# Editing a minibinder against estradiol 17-beta-dehydrogenase 8

A lone lysine stands out at this site on estradiol 17-beta-dehydrogenase 8 from Decapoda, amid a valine-rich strand and several helices. The binder is a 70-residue miniprotein. All structures and outcomes here are computed predictions, and none has been measured.

Target sequence: MSREPRTPLVCSLGTFLVSQAVVKSLLKQEGHGVVVNIASILGRTGLRNYSHYAASKGGVMALTKSMAGELAKKGVRVNCVLPGAIDTPLIKDKSSPEVLAYIALTALGRYGQPEEVAELVAFLLSEKSSFMVGSCVEITGGLGV

Starting binder: MKTLIVNIFFDSDDDEKLMDYIVKKVRKELKGYDFLLFQFPDEEKIVIVPINDEDIEILTEEEVLKKIKQ

A model of the two together, with the target as the first chain:
Amino acid sequence: MSREPRTPLVCSLGTFLVSQAVVKSLLKQEGHGVVVNIASILGRTGLRNYSHYAASKGGVMALTKSMAGELAKKGVRVNCVLPGAIDTPLIKDKSSPEVLAYIALTALGRYGQPEEVAELVAFLLSEKSSFMVGSCVEITGGLGV
Amino acid sequence: MKTLIVNIFFDSDDDEKLMDYIVKKVRKELKGYDFLLFQFPDEEKIVIVPINDEDIEILTEEEVLKKIKQ
Repeated sequence: MSREPRTPLVCSLGTFLVSQAVVKSLLKQEGHGVVVNIASILGRTGLRNYSHYAASKGGVMALTKSMAGELAKKGVRVNCVLPGAIDTPLIKDKSSPEVLAYIALTALGRYGQPEEVAELVAFLLSEKSSFMVGSCVEITGGLGV
Repeated sequence: MKTLIVNIFFDSDDDEKLMDYIVKKVRKELKGYDFLLFQFPDEEKIVIVPINDEDIEILTEEEVLKKIKQ
């Protein structure tokens, strides 16, 4: 069976349906949930040559706000993180002009590390962020500032 | 039962490092929760991590929906 690649919108809807099903199960069990969606700063800003990626991540931001509004009174908080340039093995040529230009627009002048993003995610999962609902939080090292 | 959900909209070895750091931190600091779920929608994959146990379960989205139904 042959299948076309998913569009960004379809992928976002699939994630919503699975997240919704999990939350429904929690509510049957009188559960409590916290959801953190991981998008990208490019979903807010766009970037040329990254239109598919940016559209997908913009969809995650919109989904976050819709889920947050629907689930708050059911005891589930939903928030989103928007990472900037994060140091990962997929960056095969860190000296490429595109990568260097992107880092130059970052106030800290460096990649973020995965553990820096993980700290924010853990905070958003914890009760320390109990009043945060529907937030899309940038963690970019100051991209564009 | 308390569940934490992290939705990762990429699937790559790079997200594995982020996932590992989140698991370590949640298991250390959020022991009052029961499960941590990672959803990889582009692979239609879910990783279930019991917070107070070393087991890890990897399921398809379809398998999760089936379990939730019954």

Each variant is made from the current lead, initially the starting binder, and compared with it. Edited residues belong to the binder, and the residues they touch belong to the target.

## Thr3 to Gln, Ile5 to Leu, Ile22 to Phe

Q: Thr3 and Ile5 pair their backbones with the target strand at His32, Val34 and Val36, while helical Ile22 meets Ala118 and Val121. What follows these edits?

A: The modelled interaction gets much weaker. Phe22 reaches additional residues, but the binder shifts and positions 3 and 5 lose their backbone hydrogen bonds. Disrupted strand pairing is the likely cost.

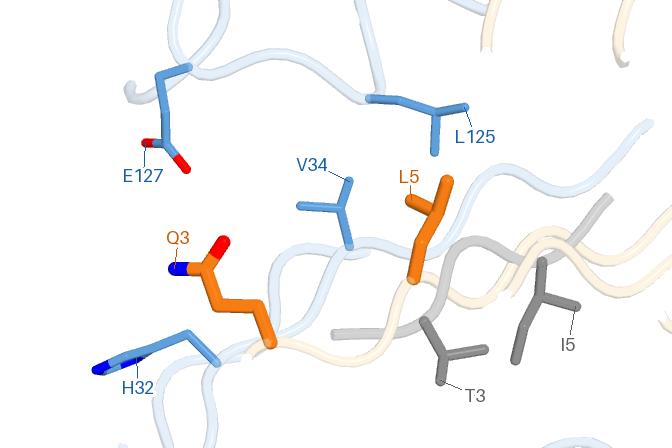
Ile5 to Leu and Thr3 to Gln, old side chains gray and new ones orange, with target His32, Val34 and Leu125 in blue. Only one of the repeated predictions is pictured each time, with dashes for its possible hydrogen bonds; the text follows the consensus of the predictions, so the two can differ.

## Phe10 to Leu, Asp14 to Glu, Ile68 to Leu

Q: In a loop, Phe10 touches Tyr53 and Asp14 touches Thr88 and Leu90. Ile68, on the second helix, meets Ser25. How does this variant fare?

A: The modelled interaction holds about steady, and the current lead stays. Leu10 keeps Tyr53, Glu14 keeps Leu90 and Leu68 grazes Ser25, so similar chemistry probably does similar work.

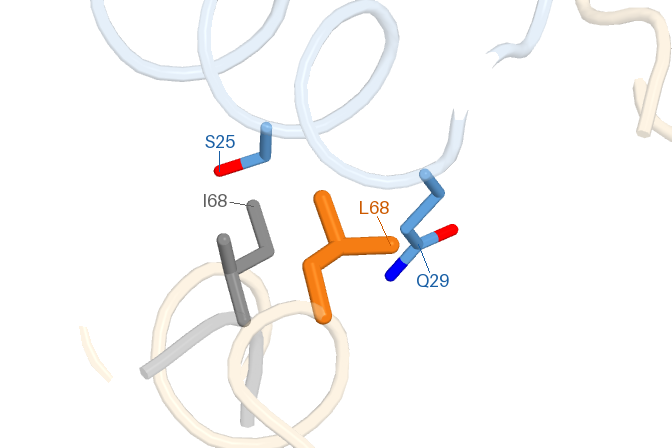
Ile68 to Leu beside target Ser25 and Gln29.

## Thr3 to Val, Asp13 to Glu, Leu30 to Phe, Ile68 to Leu

Q: Thr3 rests against Leu26, loop residue Leu30 against Leu125 and Ser126, and Ile68 against Ser25. Asp13 has no stable partner. What changes?

A: The modelled interaction gets stronger, making this the current lead. Val3 and Phe30 preserve their predecessors' contacts, Glu13 brushes Leu90, and Leu68 brushes Val22 and Gln29. Valine keeps threonine's strand-friendly branching without its hydroxyl, which may suit target Leu26, though no edit is isolated.

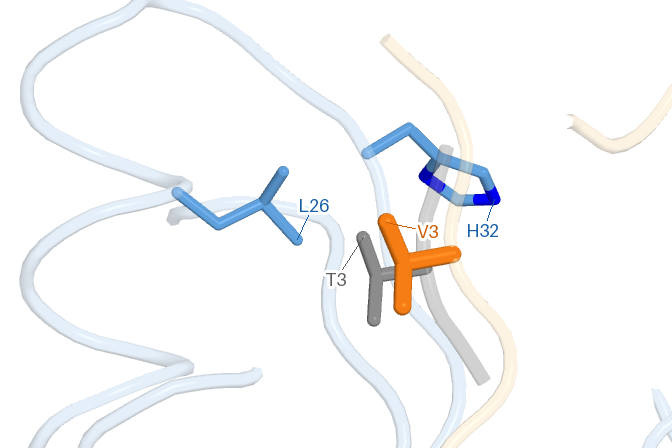
Thr3 to Val beside target Leu26 and His32.

## Val3 to Thr, Asp11 to Asn, Lys17 to Glu, Glu61 to Leu

Q: Val3 touches Leu26, Asp11 touches Tyr53 and helical Lys17 touches Pro114, while Glu61 skims Val18 and Ala21. What do the replacements do?

A: They weaken the modelled interaction. Glu17 adds Thr88 and Pro89 and Leu61 settles on Val18, but Asn11 loses contact. Returning a hydroxyl beside target Leu26 may contribute.

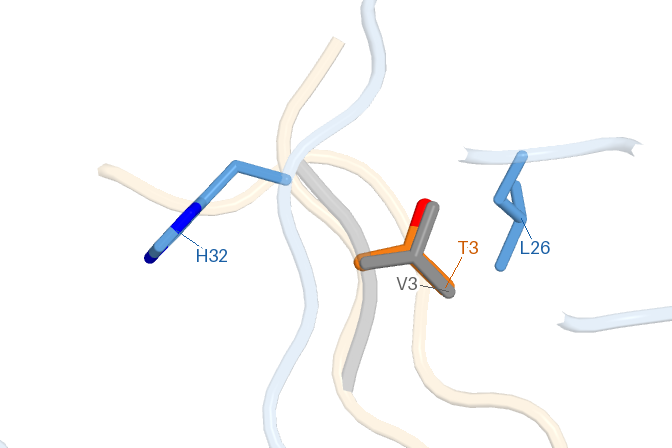
Val3 to Thr beside target Leu26 and His32.

## Val3 to Thr, Phe9 to Pro, Glu13 to Asp, Leu68 to Ile

Q: Three edits restore starting residues. The fourth replaces Phe9, which lies against Phe16, Ser19, Asn37, Val60 and Leu63 and bonds to Lys57 through its backbone. What results?

A: A weaker modelled interaction results. Pro9 touches only Ile38 and Val60 and lacks the Lys57 bond. Its small, rigid ring probably fits this loop poorly, although the reversions may share the blame.

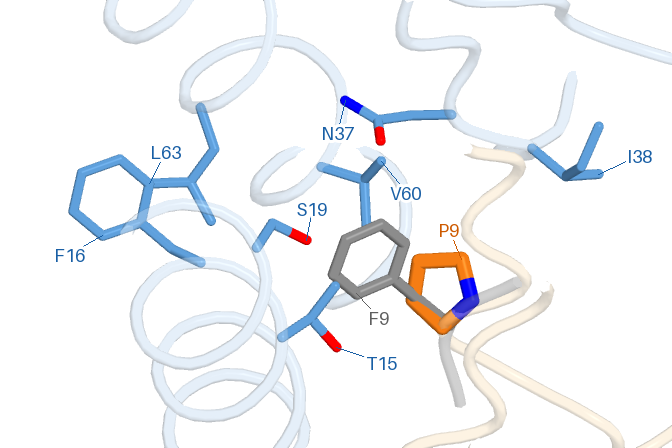
Phe9 to Pro among target Phe16, Asn37, Ile38 and Val60.

## Phe10 to Leu, Asp15 to Tyr, Ile22 to Tyr, Leu68 to Val

Q: Phe10 now meets Cys11, Thr15, Ser56 and Lys57, and Ile22 sits on Ala118 and Val121. Asp15 and Leu68 make glancing contacts. Which way does this variant go?

A: The modelled interaction weakens. Leu10 only grazes Tyr53, Tyr15 finds no partner, and Val68 meets Ala21 and Ser25. Tyr22 occupies the same nonpolar patch, where its bulk and hydroxyl may be awkward.

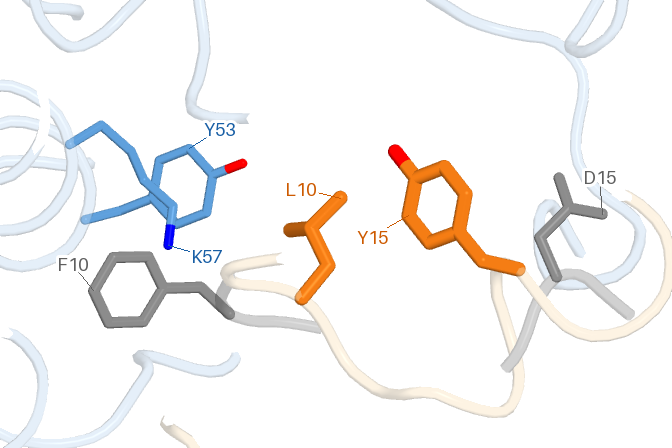
Phe10 to Leu and Asp15 to Tyr with target Tyr53 and Lys57.

## Asp11 to Asn, Glu13 to Lys, Lys17 to Phe

Q: Asp11 touches Tyr53, Glu13 brushes Leu90 and Lys17 meets Pro114. Does altering their charges matter?

A: The modelled interaction is essentially unchanged, and the edits are dropped. Phe17 spreads across Thr88, Pro89 and Pro114, and Lys13 rests on Leu90. Asn11 disengages and binder Leu18 leaves Ala118, so gains and losses may cancel.

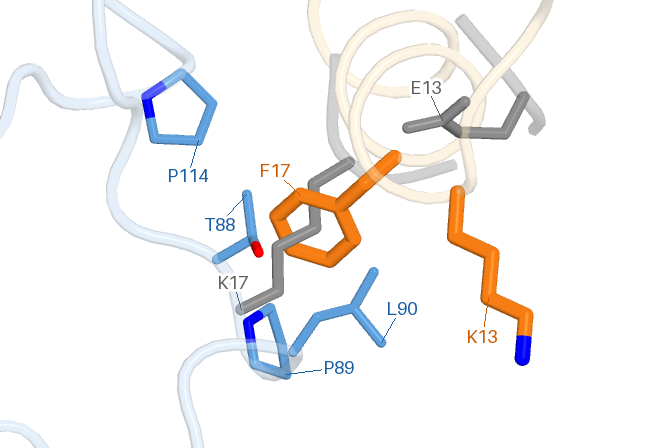
Lys17 to Phe and Glu13 to Lys near target Thr88, Pro89, Leu90 and Pro114.

## Leu4 to Ile, Asp11 to Glu, Tyr21 to Met

Q: Strand residue Leu4 spans Val34 and Leu125, Asp11 touches Tyr53, and helical Tyr21 hydrogen-bonds to Glu115. What is the effect?

A: This variant's modelled interaction is weaker. Ile4 keeps only Leu125, Glu11 moves to Leu90, and Met21 touches Glu115 with no hydroxyl to offer. The lost bond and thinner strand packing are plausible causes.

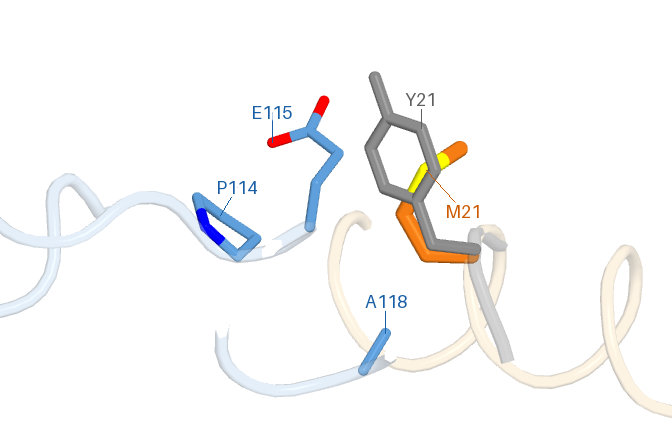
Tyr21 to Met beside target Pro114, Glu115 and Ala118.

## Val3 to Asn, Ile5 to Phe, Lys25 to Tyr, Leu65 to Met

Q: Val3 and Ile5 pair with the target strand, Lys25 forms a salt bridge with Glu119, and Leu65 covers Ala21 and Val22. How does the interface respond?

A: The modelled interaction becomes far weaker. The binder shifts, Asn3 loses its backbone bonds and Phe5 loses its bond to Val36. Tyr25 trades the salt bridge for a hydrogen bond, and Met65 leaves Val22. Removing beta-branched residues, which favor strands, probably loosens the pairing again.

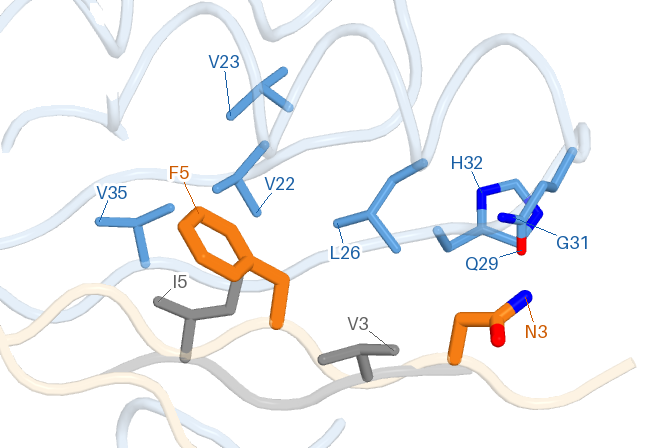
Ile5 to Phe and Val3 to Asn near target Leu26, His32 and Val35.

## Phe10 to Leu, Asp14 to Glu, Glu61 to Leu

Q: Phe10 lies against Cys11, Thr15 and Ser56, Asp14 lacks a steady partner, and Glu61 skims Val18 and Ala21. What does this combination do?

A: It strengthens the modelled interaction and becomes the current lead. Leu10 meets Ile38, Glu14 reaches Leu90, Leu61 covers Val18 and Ala21, and binder Phe9 gains a backbone bond to Ile38. Longer pairing and nonpolar packing probably help. Each edit appeared earlier in variants that brought no gain, so context seems to matter.

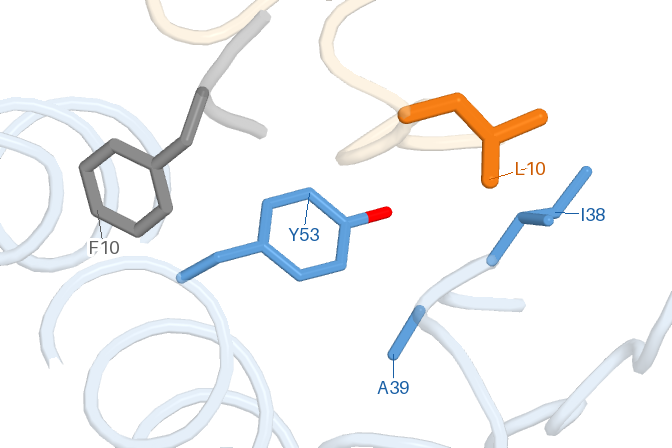
Phe10 to Leu with target Ile38, Ala39 and Tyr53.

## Lys2 to Ala, Val6 to Thr, Pro41 to Ala

Q: Lys2 leans on His32, Val6 on Ile38 and Leu125, and loop residue Pro41 on Cys11. What happens with smaller or more polar replacements?

A: The modelled interaction weakens sharply. All three new residues make only faint contacts, with Thr6 just brushing Val36. A hydroxyl probably suits the greasy Ile38 and Leu125 surface poorly, and both alanines give up packing.

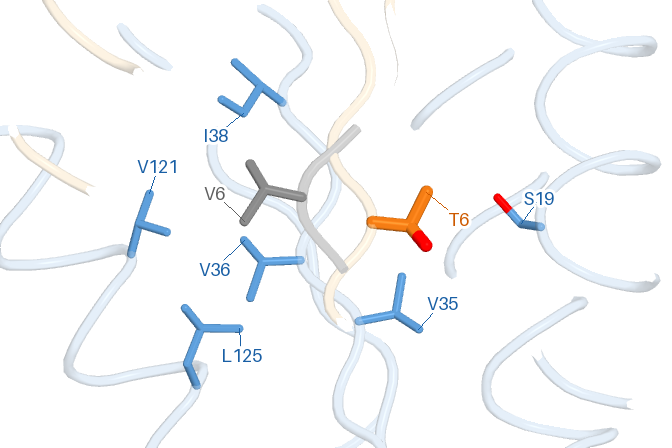
Val6 to Thr near target Val36, Ile38 and Leu125.

## Phe9 to Glu, Asp15 to Ala, Phe30 to Leu, Phe40 to Pro

Q: Phe9 now touches Ser12, Thr15, Asn37, Ile38, Lys57 and Val60, while Phe30 covers Ala122, Leu125 and Ser126. Asp15 and Phe40 lack stable partners. What follows?

A: Little changes in the strength of the modelled interaction, so the current lead remains. Leu30 loses Ala122 and Pro40 grazes Val18. Glu9 forms a salt bridge with Lys57, which may compensate for the ring's lost packing.

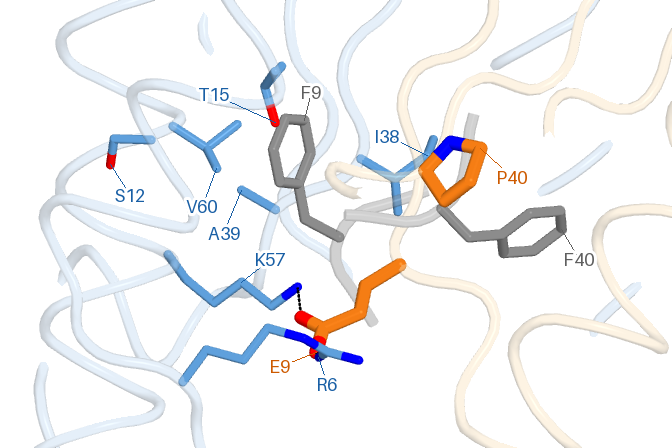
Phe9 to Glu and Phe40 to Pro with target Thr15, Ile38, Lys57 and Val60.

## Phe9 to Asp, Phe30 to Leu, Glu44 to Gly

Q: Phe9 sits against Ile38, Lys57 and their neighbors, Phe30 covers the Leu125 patch, and Glu44 has no steady contact. How does this set compare?

A: Here the modelled interaction gets weaker, although Asp9 bridges to Lys57 and hydrogen-bonds to Ser56. Aspartate's shorter reach may compensate less well than glutamate's, or Gly44 may loosen its loop.

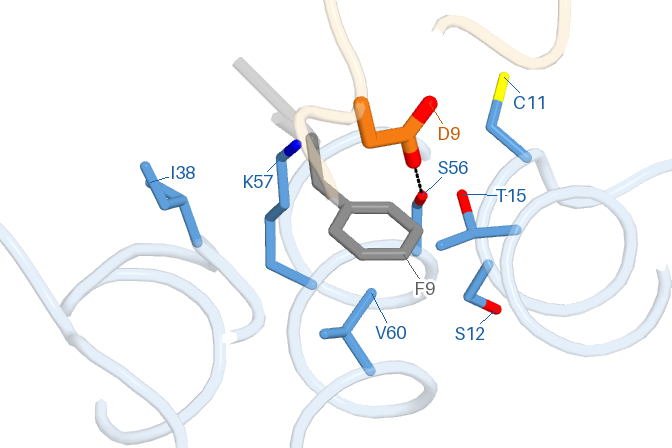
Phe9 to Asp near target Ser56, Lys57 and Val60.

## Leu4 to Ile, Val26 to Pro, Leu61 to Phe

Q: Leu4 spans Val34 and Leu125, helical Val26 brushes Leu125, and Leu61 covers Val18 and Ala21. What do these edits bring?

A: They bring a much weaker modelled interaction. Ile4 loses Val34, Phe61 loses Ala21, Pro26 has no stable contact, and binder Phe9 separates from Ile38. Proline lacks the backbone hydrogen a helix uses, so it may distort the fold.

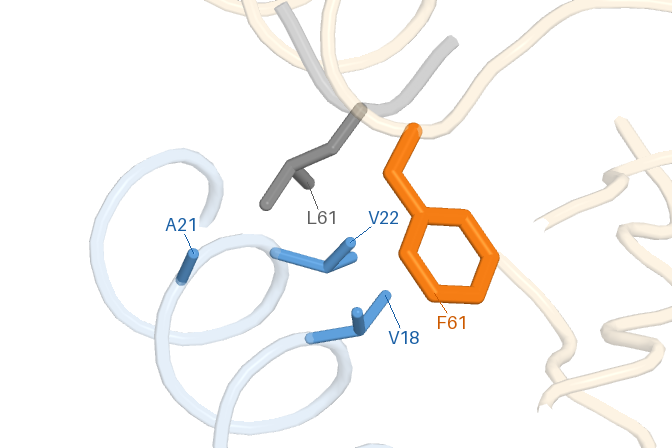
Leu61 to Phe beside target Val18, Ala21 and Val22.

## Met1 to His, Asn7 to Gln, Ile8 to Leu, Asp42 to Met

Q: Met1 touches Leu26 and pairs with His32, while Asn7 hydrogen-bonds to Ser19 and Asn37. Ile8 skims Ile38, and Asp42 skims Arg6 and Cys11. What is the outcome?

A: The modelled interaction is far weaker. Gln7 keeps the hydrogen bonds but leaves Thr15, while Leu8 and Met42 settle on Ile38 and Cys11 respectively. His1 loses both Leu26 and the backbone pairing, suggesting a frayed strand end as one cause.

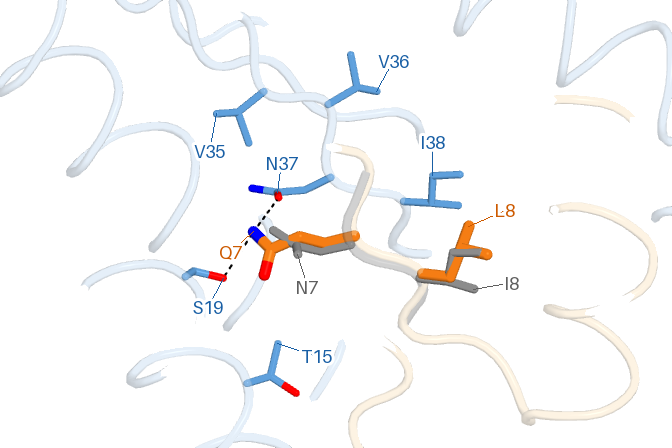
Asn7 to Gln and Ile8 to Leu near target Ser19, Asn37 and Ile38.

## Val3 to Leu, Phe9 to Pro, Asp11 to Glu

Q: Val3 touches Leu26, the Phe9 backbone bonds to Ile38 and Lys57, and Asp11 now lacks a partner. Where does this variant land?

A: Its modelled interaction is weaker. Leu3 maintains the pairing and Glu11 reaches Tyr53, but Pro9 loses both backbone bonds. Proline's rigidity and inability to donate a hydrogen bond are likely reasons.

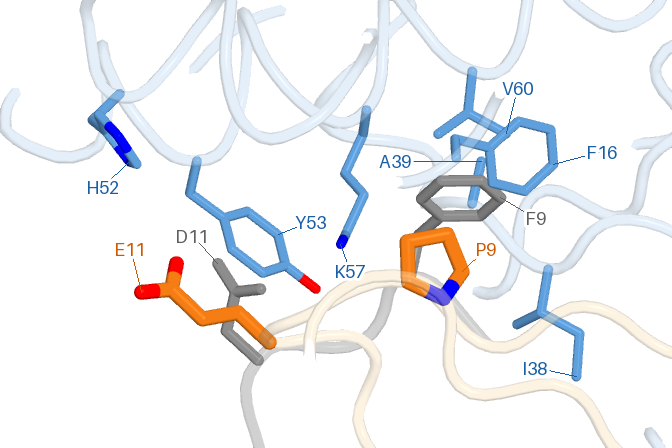
Phe9 to Pro and Asp11 to Glu with target Ile38, Tyr53, Lys57 and Val60.

## Met1 to Leu, Val3 to Ala, Phe9 to His, Leu68 to Val

Q: Met1, Val3 and Leu68 all touch target Leu26, and Phe9 spans the region from Ser12 to Val60. What does replacing them do?

A: The modelled interaction gets much weaker, even though their backbone bonds survive. His9 lies against only Lys57 and Val60, Val68 moves to Ser25, and Ala3 offers Leu26 less surface. Reduced nonpolar packing probably adds up.

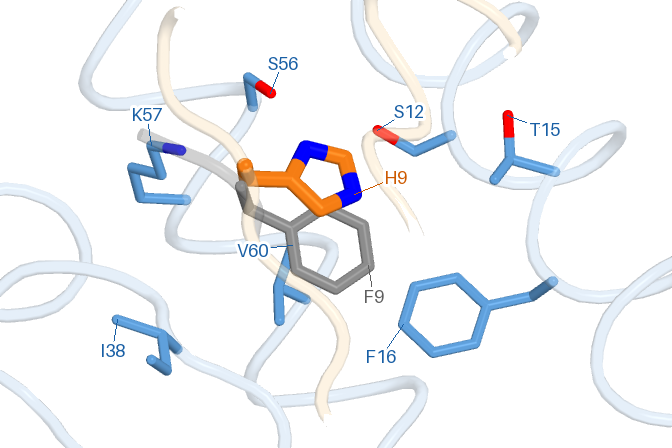
Phe9 to His among target Thr15, Ile38, Lys57 and Val60.

## Glu14 to Lys, Ile22 to Leu, Lys25 to Ala, Leu61 to Ala

Q: Glu14 touches Leu90, Ile22 meets Ala118 and Val121, Lys25 bridges to Glu119, and Leu61 covers Val18 and Ala21. How do the edits fare?

A: Together they weaken the modelled interaction. Lys14 moves to Ile86 and Thr88 and Leu22 adds Ala122, but Ala25 disengages and Ala61 keeps only Val18. The lost salt bridge and packing probably outweigh the additions.

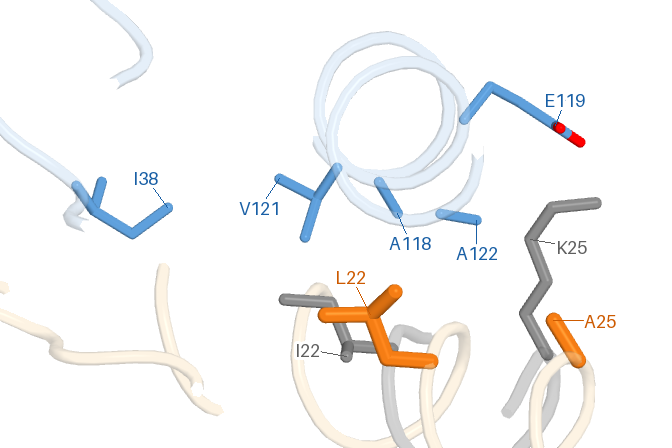
Ile22 to Leu and Lys25 to Ala beside target Ala118, Glu119, Val121 and Ala122.

## Tyr33 to His, Pro41 to Thr, Asp42 to Tyr

Q: In the binder's loops, Tyr33 rests on His32, Pro41 rests on Cys11, and Asp42 skims Arg6 and Cys11. What happens?

A: The modelled interaction weakens greatly. His33 loses contact, Thr41 keeps Cys11 and Tyr42 grazes Arg3. Binder Phe9 also loses its bond to Ile38, an indirect change that the local contacts do not explain.

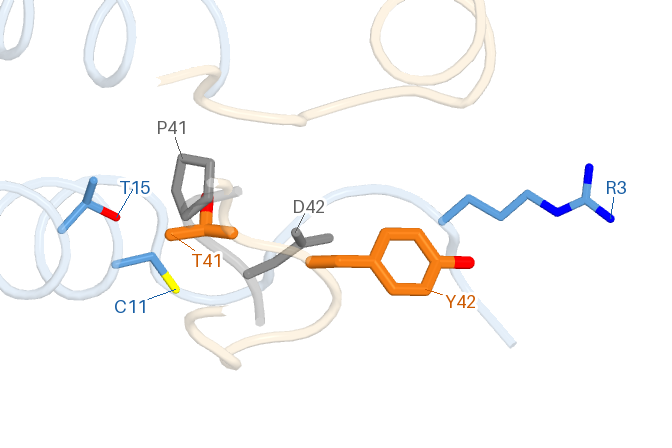
Asp42 to Tyr and Pro41 to Thr near target Arg3, Cys11 and Thr15.

## The final design and what the target wants

The best design combines Thr3 to Val, Asp13 to Glu, Leu30 to Phe and Ile68 to Leu with the later Phe10 to Leu, Asp14 to Glu and Glu61 to Leu. Its modelled interaction is much stronger than the starting binder's, and its interface is confidently predicted.

Final binder: MKVLIVNIFLDSEEDEKLMDYIVKKVRKEFKGYDFLLFQFPDEEKIVIVPINDEDIEILTLEEVLKKLKQ

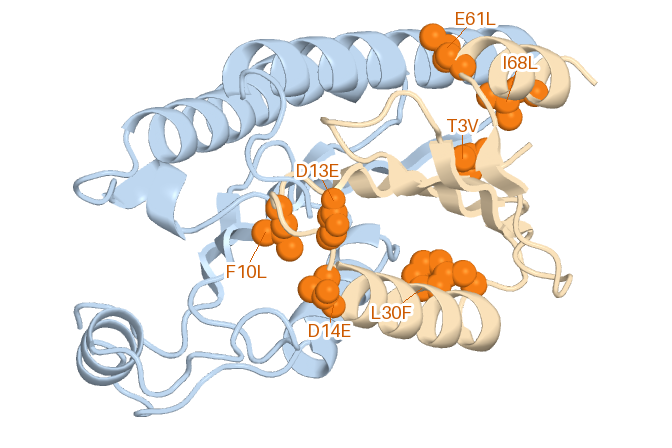
The final complex, target pale blue and binder pale orange, with side chains that differ from the start as orange spheres.

The predictions favor a binder whose residues 1 to 9 pair with the target strand from His32 to Ile38. Nonpolar Met1, Val3 and Leu68 gather around target Leu26, Ile5 meets Val22 and Val35, and Leu4 and Val6 face Leu125. Binder Asn7 supplies polar bonds to Ser19 and Asn37. Position 9 suits a broadly packed phenylalanine, although glutamate paired with target Lys57 is tolerated in one variant.

Around that strand, the predictions favor hydrophobic side chains at binder positions 10, 18, 22, 30 and 61, with Tyr21 and Lys25 answering target Glu115 and Glu119. They disfavor variants that break the pairing, put proline at binder position 9 or 26, remove it from 41, or make nonpolar contacts such as Val3 and Val6 smaller or more polar. Because the edits come in groups, each single-position preference remains an inference.